The target is a DUF3467 domain-containing protein from Actinomycetes.

Target sequence: MPTQINFDLPAEVEAGTFADFASIWHTDNVFVLDFASLRGPATETHDELGEPQRSVNARVVTRVRIPPEQVFELAKALTRELEIWEQQTGKRATS

Starting minibinder: SRPPSAAEREALRILDAYRGRLSEEDYQEARRKIIAYFEDGSDASEFATPPDPDDPLAGRLFIPFGDPDEDENARAVLNTQLRIYLRYLARRAQ

Backbone model:
Amino acid sequence: MPTQINFDLPAEVEAGTFADFASIWHTDNVFVLDFASLRGPATETHDELGEPQRSVNARVVTRVRIPPEQVFELAKALTRELEIWEQQTGKRATS
Amino acid sequence: SRPPSAAEREALRILDAYRGRLSEEDYQEARRKIIAYFEDGSDASEFATPPDPDDPLAGRLFIPFGDPDEDENARAVLNTQLRIYLRYLARRAQ
């Protein structure tokens, strides 16, 4: 018997969440994609060398766990979508 | 070669602060990677490090969503990844 997916996009997530960066890491059994935003003003601190540096807080706004076996397939899918976007807009994603 | 941008100059200044803690070989390689990053388009994976229990950020790869020359948040994220990489090289040199 074939299976069909009913796809729902709740109103509270339709706009998505802004992120300034991703932090990617893994354990033996899972890849973790943390999407995070920077929050608040930078402050002055000192690094391990004693040199002044600016420190800014970051907060994970979304965490996604992906089986390691699927990471390559996701990367291929993103690459294909990027190629389509370049063709449709005439822009280059990489320079 | 092209003149370095403000973001590239800042990255090189961060590297220079670590120079006394790096082997000459590691310093030159880090310098080349920084220059290539700004010249050829952003491959942050060049700065990836293994995990380290004494550095909670080690082993993570921070990918900025923006251009460090146009976006101060992207610049802060890049500089963070660069410092993780330089701490790793400094530990390796000891």
């Amino acid at each position: 018997m074939p299976t069909q997916i009913n796809f729902d996009l709740p109103a509270e997530v339709e706009a998505g969440t802004f992120a300034d960066f991703a932090s990617i890491w893994h354990t033996d059994n899972v890849f973790v994609l943390d999407f995070a935003s920077l929050r608040g003003p930078a402050t002055e601190t000192h690094d391990e060398l004693g040199e002044p540096q600016r420190s800014v807080n970051a907060r994970v706004v979304t965490r996604v766990r992906i089986p390691p076996e699927q990471v390559f397939e996701l990367a291929k899918a993103l690459t294909r979508e990027l190629e389509i976007w370049e063709q449709q807009t005439g822009k280059r994603a990489t320079s | 070669s092209r003149p370095p941008s403000a973001a590239e100059r800042e990255a090189l200044r961060i590297l220079d602060a670590y120079r006394g803690r790096l082997s000459e070989e590691d310093y030159q390689e880090a310098r080349r990677k920084i220059i290539a990053y700004f010249e050829d388009g952003s491959d942050a994976s060049e700065f990836a490090t293994p995990p380290d229990p004494d550095d909670p950020l080690a082993g993570r790869l921070f990918i900025p969503f923006g251009d460090p020359d146009e976006d101060e948040n992207a610049r802060a994220v890049l500089n963070t990844q660069l410092r993780i990489y330089l701490r790793y090289l400094a530990r390796r040199a000891q």

All structures and binding outcomes here are computed predictions rather than measurements.

## Variant 1: positions 18, 61, 63 and 83

The binder takes Y to F at position 18, L to I at 61, I to D at 63 and R to F at 83. Y18 hydrogen-bonds to target E48 and rests on L49, L61 and I63 pair backbones with target I24 and A22, and R83 grazes target Q53. This variant is predicted to bind far more loosely, so the starting sequence remains the working design. No reliable pose emerges, and a charge in the pairing strand is one suspect.

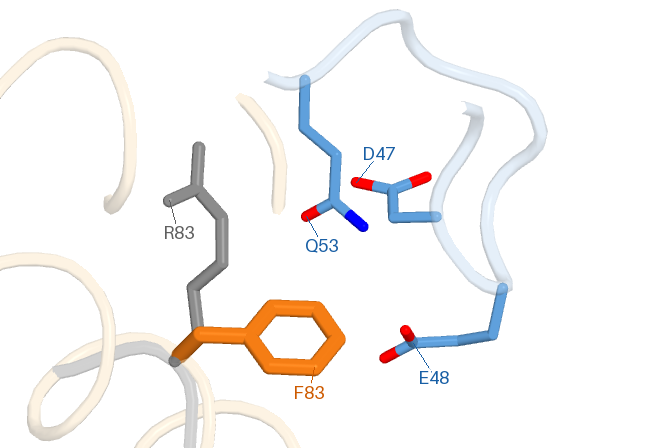
R to F at 83, overlaid on the earlier pose, with the old side chain gray, the new one orange and target D47, E48 and Q53 blue. Each close-up shows one of several predicted models, with close polar atoms joined by dashes; the description keeps to bonds found in a majority of the models.

## Variant 2: positions 64 and 76

P to D at position 64 and A to W at 76 replace residues that only brush the target, at D20/F21 and L38 respectively. The predicted effect on affinity is detrimental, and both are dropped. W76 reaches target A42, R54, S55 and V56, but D64 sits near target D20, where like charges may repel.

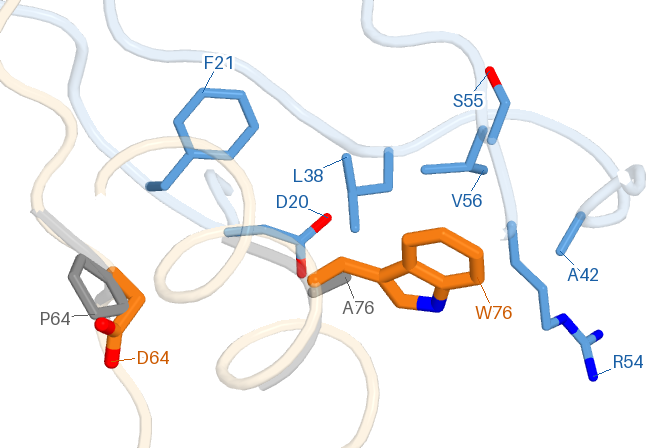
A to W at 76 and P to D at 64, with target D20, F21, L38, A42 and R54 to V56.

## Variant 3: positions 17 and 63

The swaps are A to M at position 17, which grazes target L49, and I to V at 63, paired with target A22. The modelled complex shows improved binding, and this becomes the working design. M17 lies against target L49 and E51, binder Y18 adds packing against target E48, and V63 keeps the pairing. Either the added packing or the smaller strand residue could be responsible.

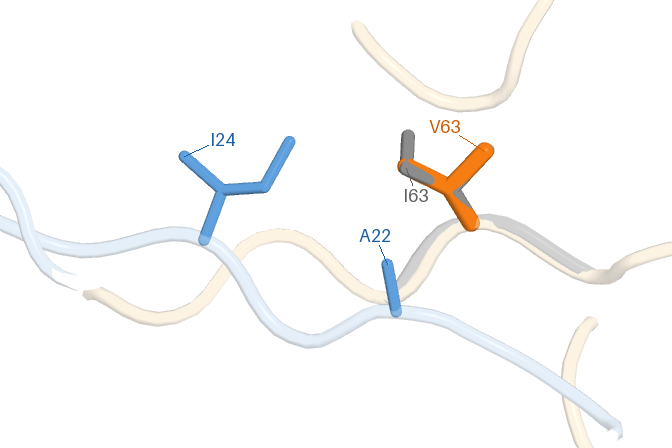
I to V at 63, with target A22 and I24.

## Variant 4: positions 62 and 83

F to Y at position 62 alters a ring lying on target F21 and S23, while R to Y at 83 replaces an arginine now salt-bridged to target D47. Predicted affinity is roughly conserved, and the working design stays. Y62 packs as before and Y83 skims target Q53. Binder M17 and Y18 lose contacts, perhaps offset by new links from binder Y18, R21 and R91 to target D47, E51 and E48.

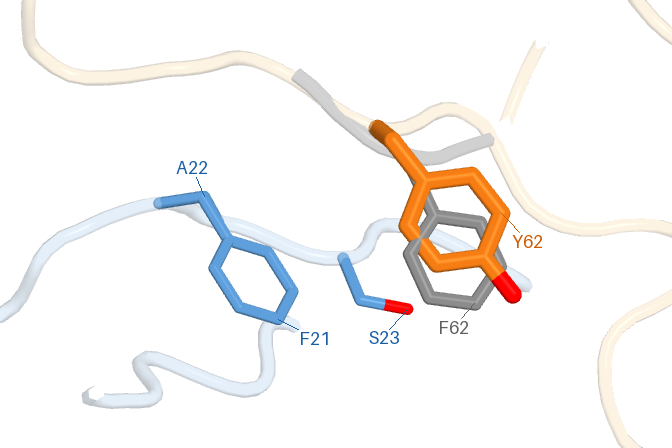
F to Y at 62, with target F21, A22 and S23.

## Variant 5: positions 63 and 77

Next come V to Q at position 63, paired with target A22, and V to R at 77, which rests on target F21. The variant is expected to bind far more loosely and is set aside. It finds no dependable placement, possibly because polar side chains suit these hydrophobic positions poorly.

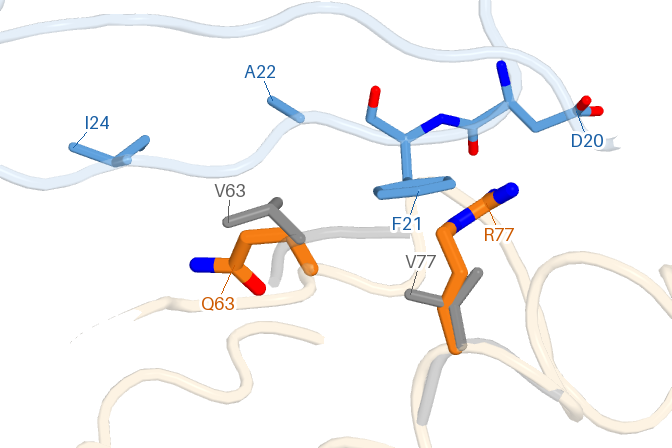
V to Q at 63 and V to R at 77, overlaid on the earlier pose, with target D20, F21, A22 and I24.

## Variant 6: positions 18, 60, 65 and 83

This combines Y to W at position 18, R to A at 60, F to Y at 65 and R to M at 83. On the target, Y18 meets E48 and L49; R60 engages S23, W25 and D34; F65 nestles against A19 through A22 and F35; and R83 bridges to D47. The computed effect on affinity is severely detrimental, and nothing is kept. Without a trustworthy pose, no single swap can be blamed.

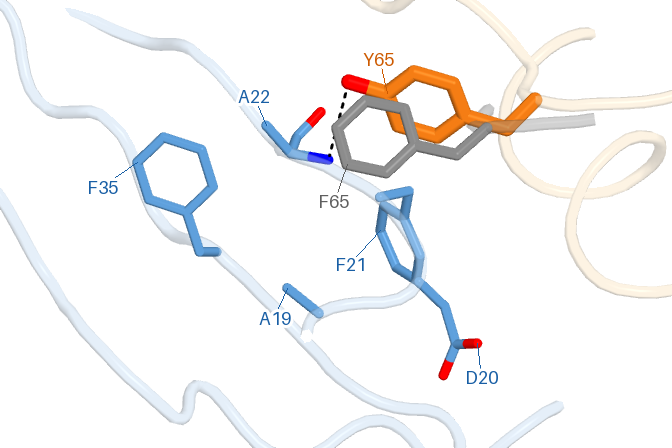
F to Y at 65, with target A19 to A22 and F35.

## Variant 7: positions 61 and 62

In the binder's strand, L to V at position 61 changes the backbone partner of target I24, and F to L at 62 changes the residue covering target F21 and S23. The complex shows improved predicted binding, and both swaps are carried forward. The contacts are unchanged and don't explain the gain, though valine's preference for strands may contribute.

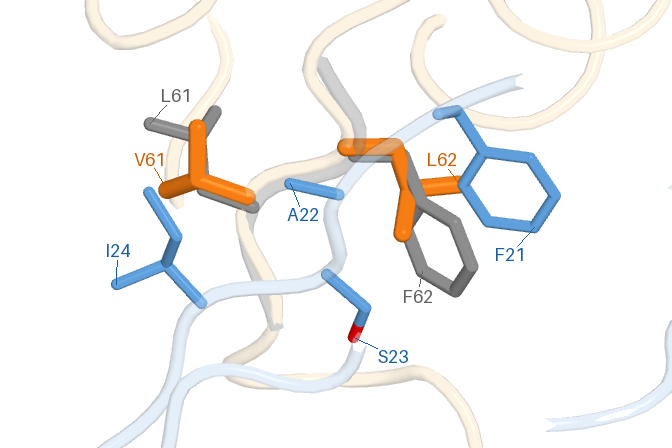
F to L at 62 and L to V at 61, with target F21 to I24.

## Variant 8: positions 21, 57, 62 and 63

The swaps are R to K at position 21, L to E at 57, L to Y at 62 and V to I at 63. Binder R21 leans on target L49, L57 has no steady partner, and L62 and V63 lie along target F21 to S23. Predicted affinity is badly compromised, so the working design stands. The strand contacts persist and K21 adds target E51, but binder Y18 lets go of target E48. That loss was tolerated in variant 4, so the cause is unclear.

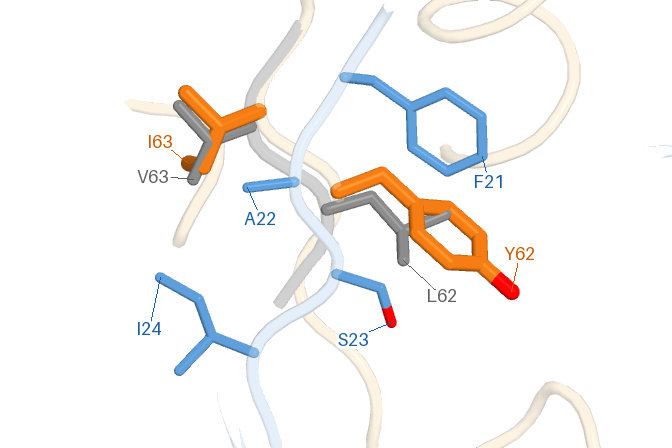
V to I at 63 and L to Y at 62, with target F21 to I24.

## Variant 9: positions 65 and 87

F to L at position 65 replaces the ring set against target A19 through A22 and F35, and R to D at 87 reverses a charge resting on target E48. The variant is predicted to bind much more loosely and is discarded. L65 no longer reaches target A22, and binder D87 and Y18 both lose target E48. An underfilled hydrophobic patch and repulsion from the acidic loop are both plausible.

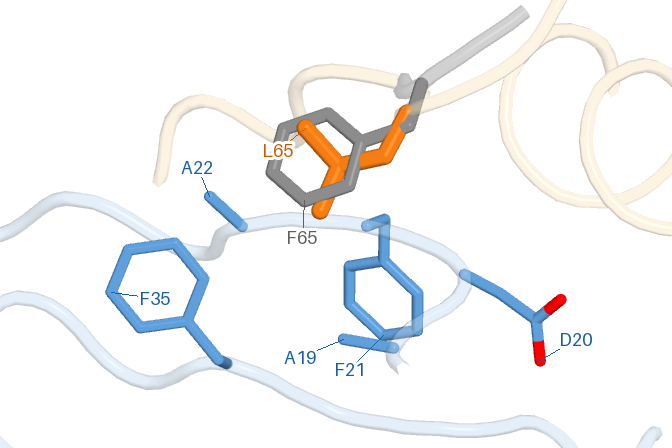
F to L at 65, with target A19 to A22 and F35.

## Variant 10: positions 21 and 60

Here R to Q at position 21, against target L49, joins R to Y at 60, where arginine hydrogen-bonds to target S23, lies on W25 and salt-bridges to D34. The expected effect on affinity is strongly detrimental, and neither is retained. Q21 still meets target L49, but Y60 keeps only target W25, which points to the lost polar bonds.

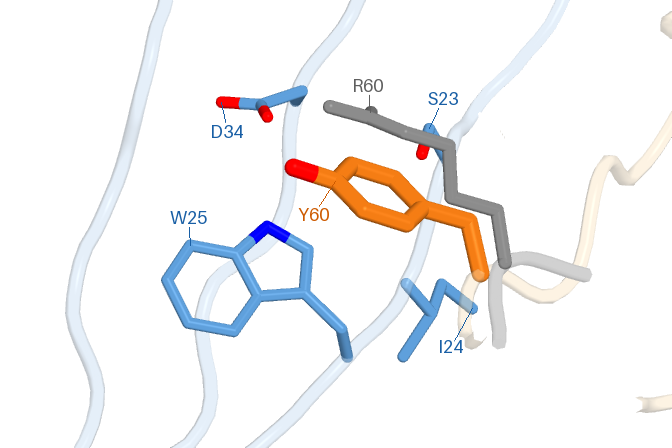
R to Y at 60, with target S23, I24, W25 and D34.

## Variant 11: positions 59 and 72

G to R at position 59 and E to Q at 72 change residues that skim target I24/W25 and R54, respectively. The modelled complex shows impaired binding, leaving the working design in place. R59 hydrogen-bonds to the backbone of target H26, Q72 has no stable contact, and binder Y18 loses packing against target E48. Perhaps the binder's loop needs glycine's flexibility.

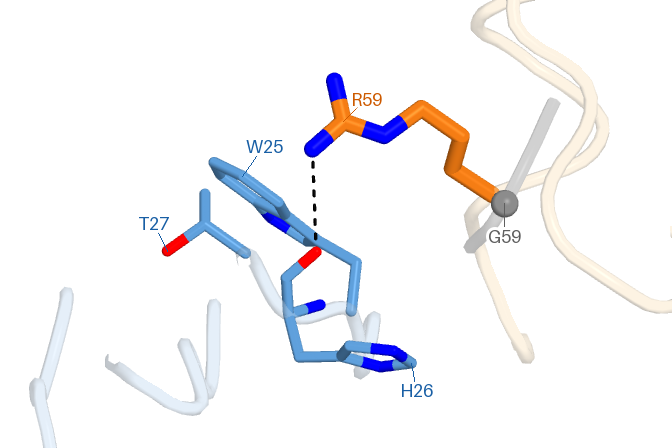
G to R at 59, with target W25, H26 and T27.

## Variant 12: positions 63 and 83

V to F at position 63, paired with target A22, accompanies R to Y at 83, bridged to target D47. Computed affinity is heavily compromised, and both are dropped. F63 keeps the pairing and adds target I24, while Y83 loses the bridge and binder M17 and Y18 shed contacts. Since variant 4 tolerated Y83, bulk at 63 is the likelier culprit.

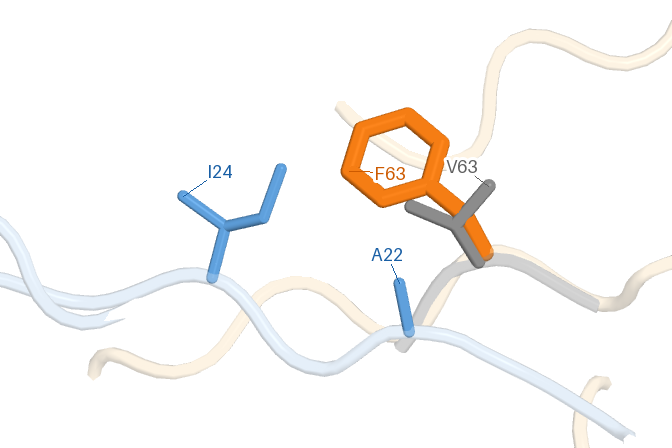
V to F at 63, with target A22 and I24.

## Variant 13: positions 63 and 77

V to S at position 63 and V to A at 77 shorten the residues meeting target A22 and F21. This variant is predicted to bind far more loosely and is not kept. Both contacts survive, so they offer no explanation, though smaller side chains presumably bury less hydrophobic surface.

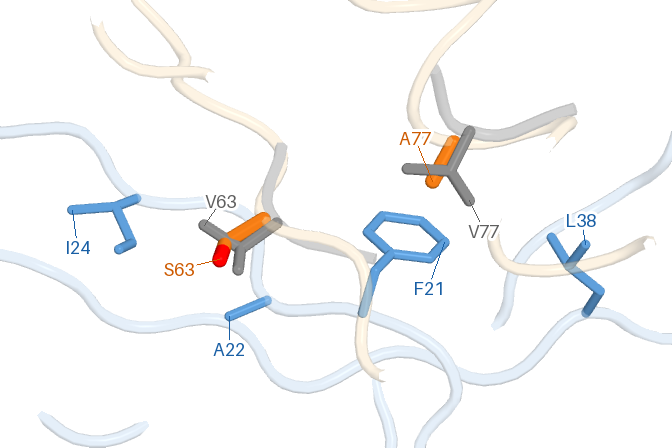
V to S at 63 and V to A at 77, with target F21, A22, I24 and L38.

## Variant 14: positions 15, 17, 21 and 44

The binder takes L to A at position 15, M to T at 17, R to V at 21 and A to M at 44. M17 rests on target E51 and R21 on target L49, while the others have no lasting target contact. The predicted effect on affinity is beneficial, and all four enter the working design. T17 only grazes target L49 and E51, V21 keeps target L49, and A15 and M44 stay uninvolved. Valine may suit that leucine, but the contacts don't account for the gain.

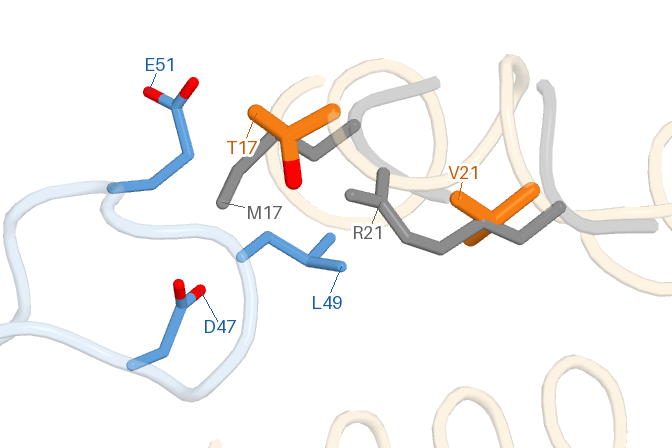
M to T at 17 and R to V at 21, with target D47, L49 and E51.

## Variant 15: positions 46 and 66

E to D at position 46 and G to A at 66 affect binder loop residues with no steady target partner. The complex shows essentially unchanged predicted binding, and the working design stays. Neither new residue engages the target, which probably explains the indifference.

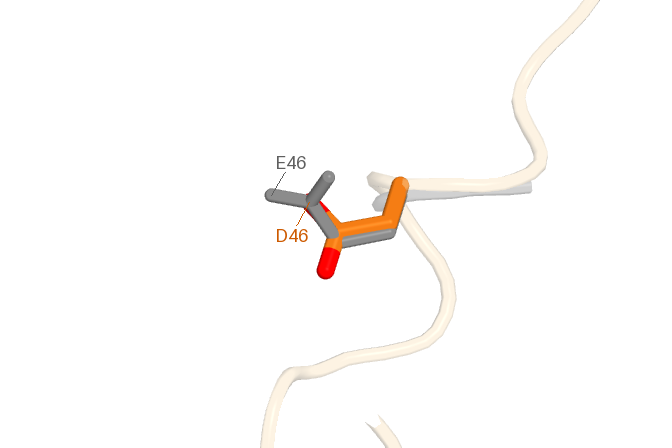
E to D at 46, with no target residue close enough to draw.

## Variant 16: positions 60 and 87

R to W at position 60 replaces the partner of target S23, W25 and D34, and R to K at 87 replaces a partner of target E48. Modelled affinity is greatly compromised, and both are discarded. K87 keeps its contact. W60 covers target S23 and W25 without the hydrogen bond or salt bridge, again suggesting that a ring cannot stand in for this arginine.

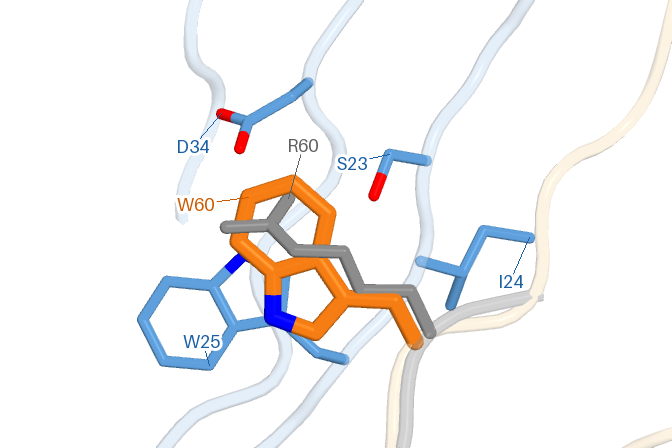
R to W at 60, with target S23, I24, W25 and D34.

## Variant 17: positions 63 and 83

The swaps are V to K at position 63, paired with target A22, and R to L at 83, bridged to target D47. The variant is expected to bind far more loosely, and neither swap is kept. No convincing pose forms, as in the variants carrying D or Q at 63, which casts suspicion on the lysine.

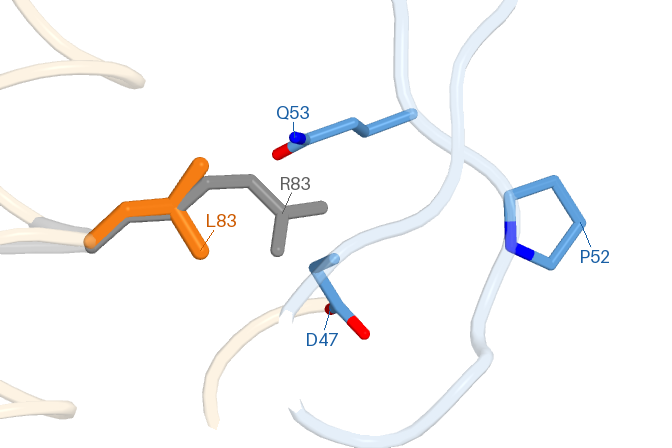
R to L at 83, overlaid on the earlier pose, with target D47, P52 and Q53.

## What this target wants

The best design is variant 14, which includes the swaps from variants 3 and 7 and is predicted to bind far better than the start.

Final sequence: SRPPSAAEREALRIADTYRGVLSEEDYQEARRKIIAYFEDGSDMSEFATPPDPDDPLAGRVLVPFGDPDEDENARAVLNTQLRIYLRYLARRAQ

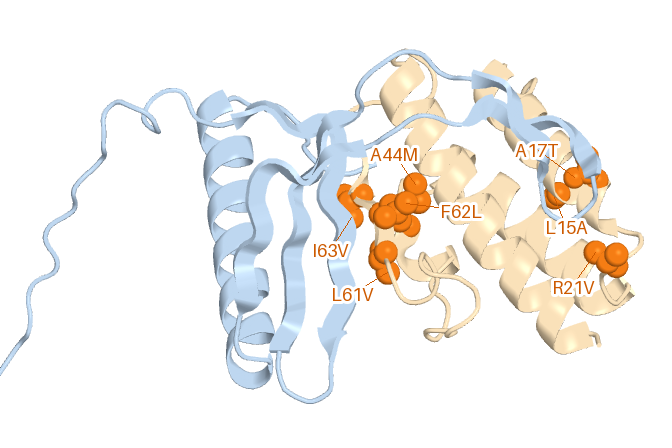
The final complex, with the target pale blue, the binder pale orange and side chains that differ from the start as orange spheres.

The predictions favor a binder strand that pairs with target A22 and I24 through compact hydrophobic residues: V61, L62 and V63. They favor flanking it with R60, for target S23, W25 and D34, and F65, for the patch around target F21 and F35. From the binder's third helix, hydrophobic V77 covers target F21 and polar N73 hydrogen-bonds to target D20. Binder Y18, V21, R83 and R87 meet the target's D47 to L49 stretch, where the R83 salt bridge appears replaceable.

The predictions disfavor charged, polar or aromatic residues at binder position 63 and any tested replacement of R60. More tentatively, they argue against changing F65 or V77, or placing acids near target D20 and E48. Every variant combines swaps, so each of these preferences is an inference.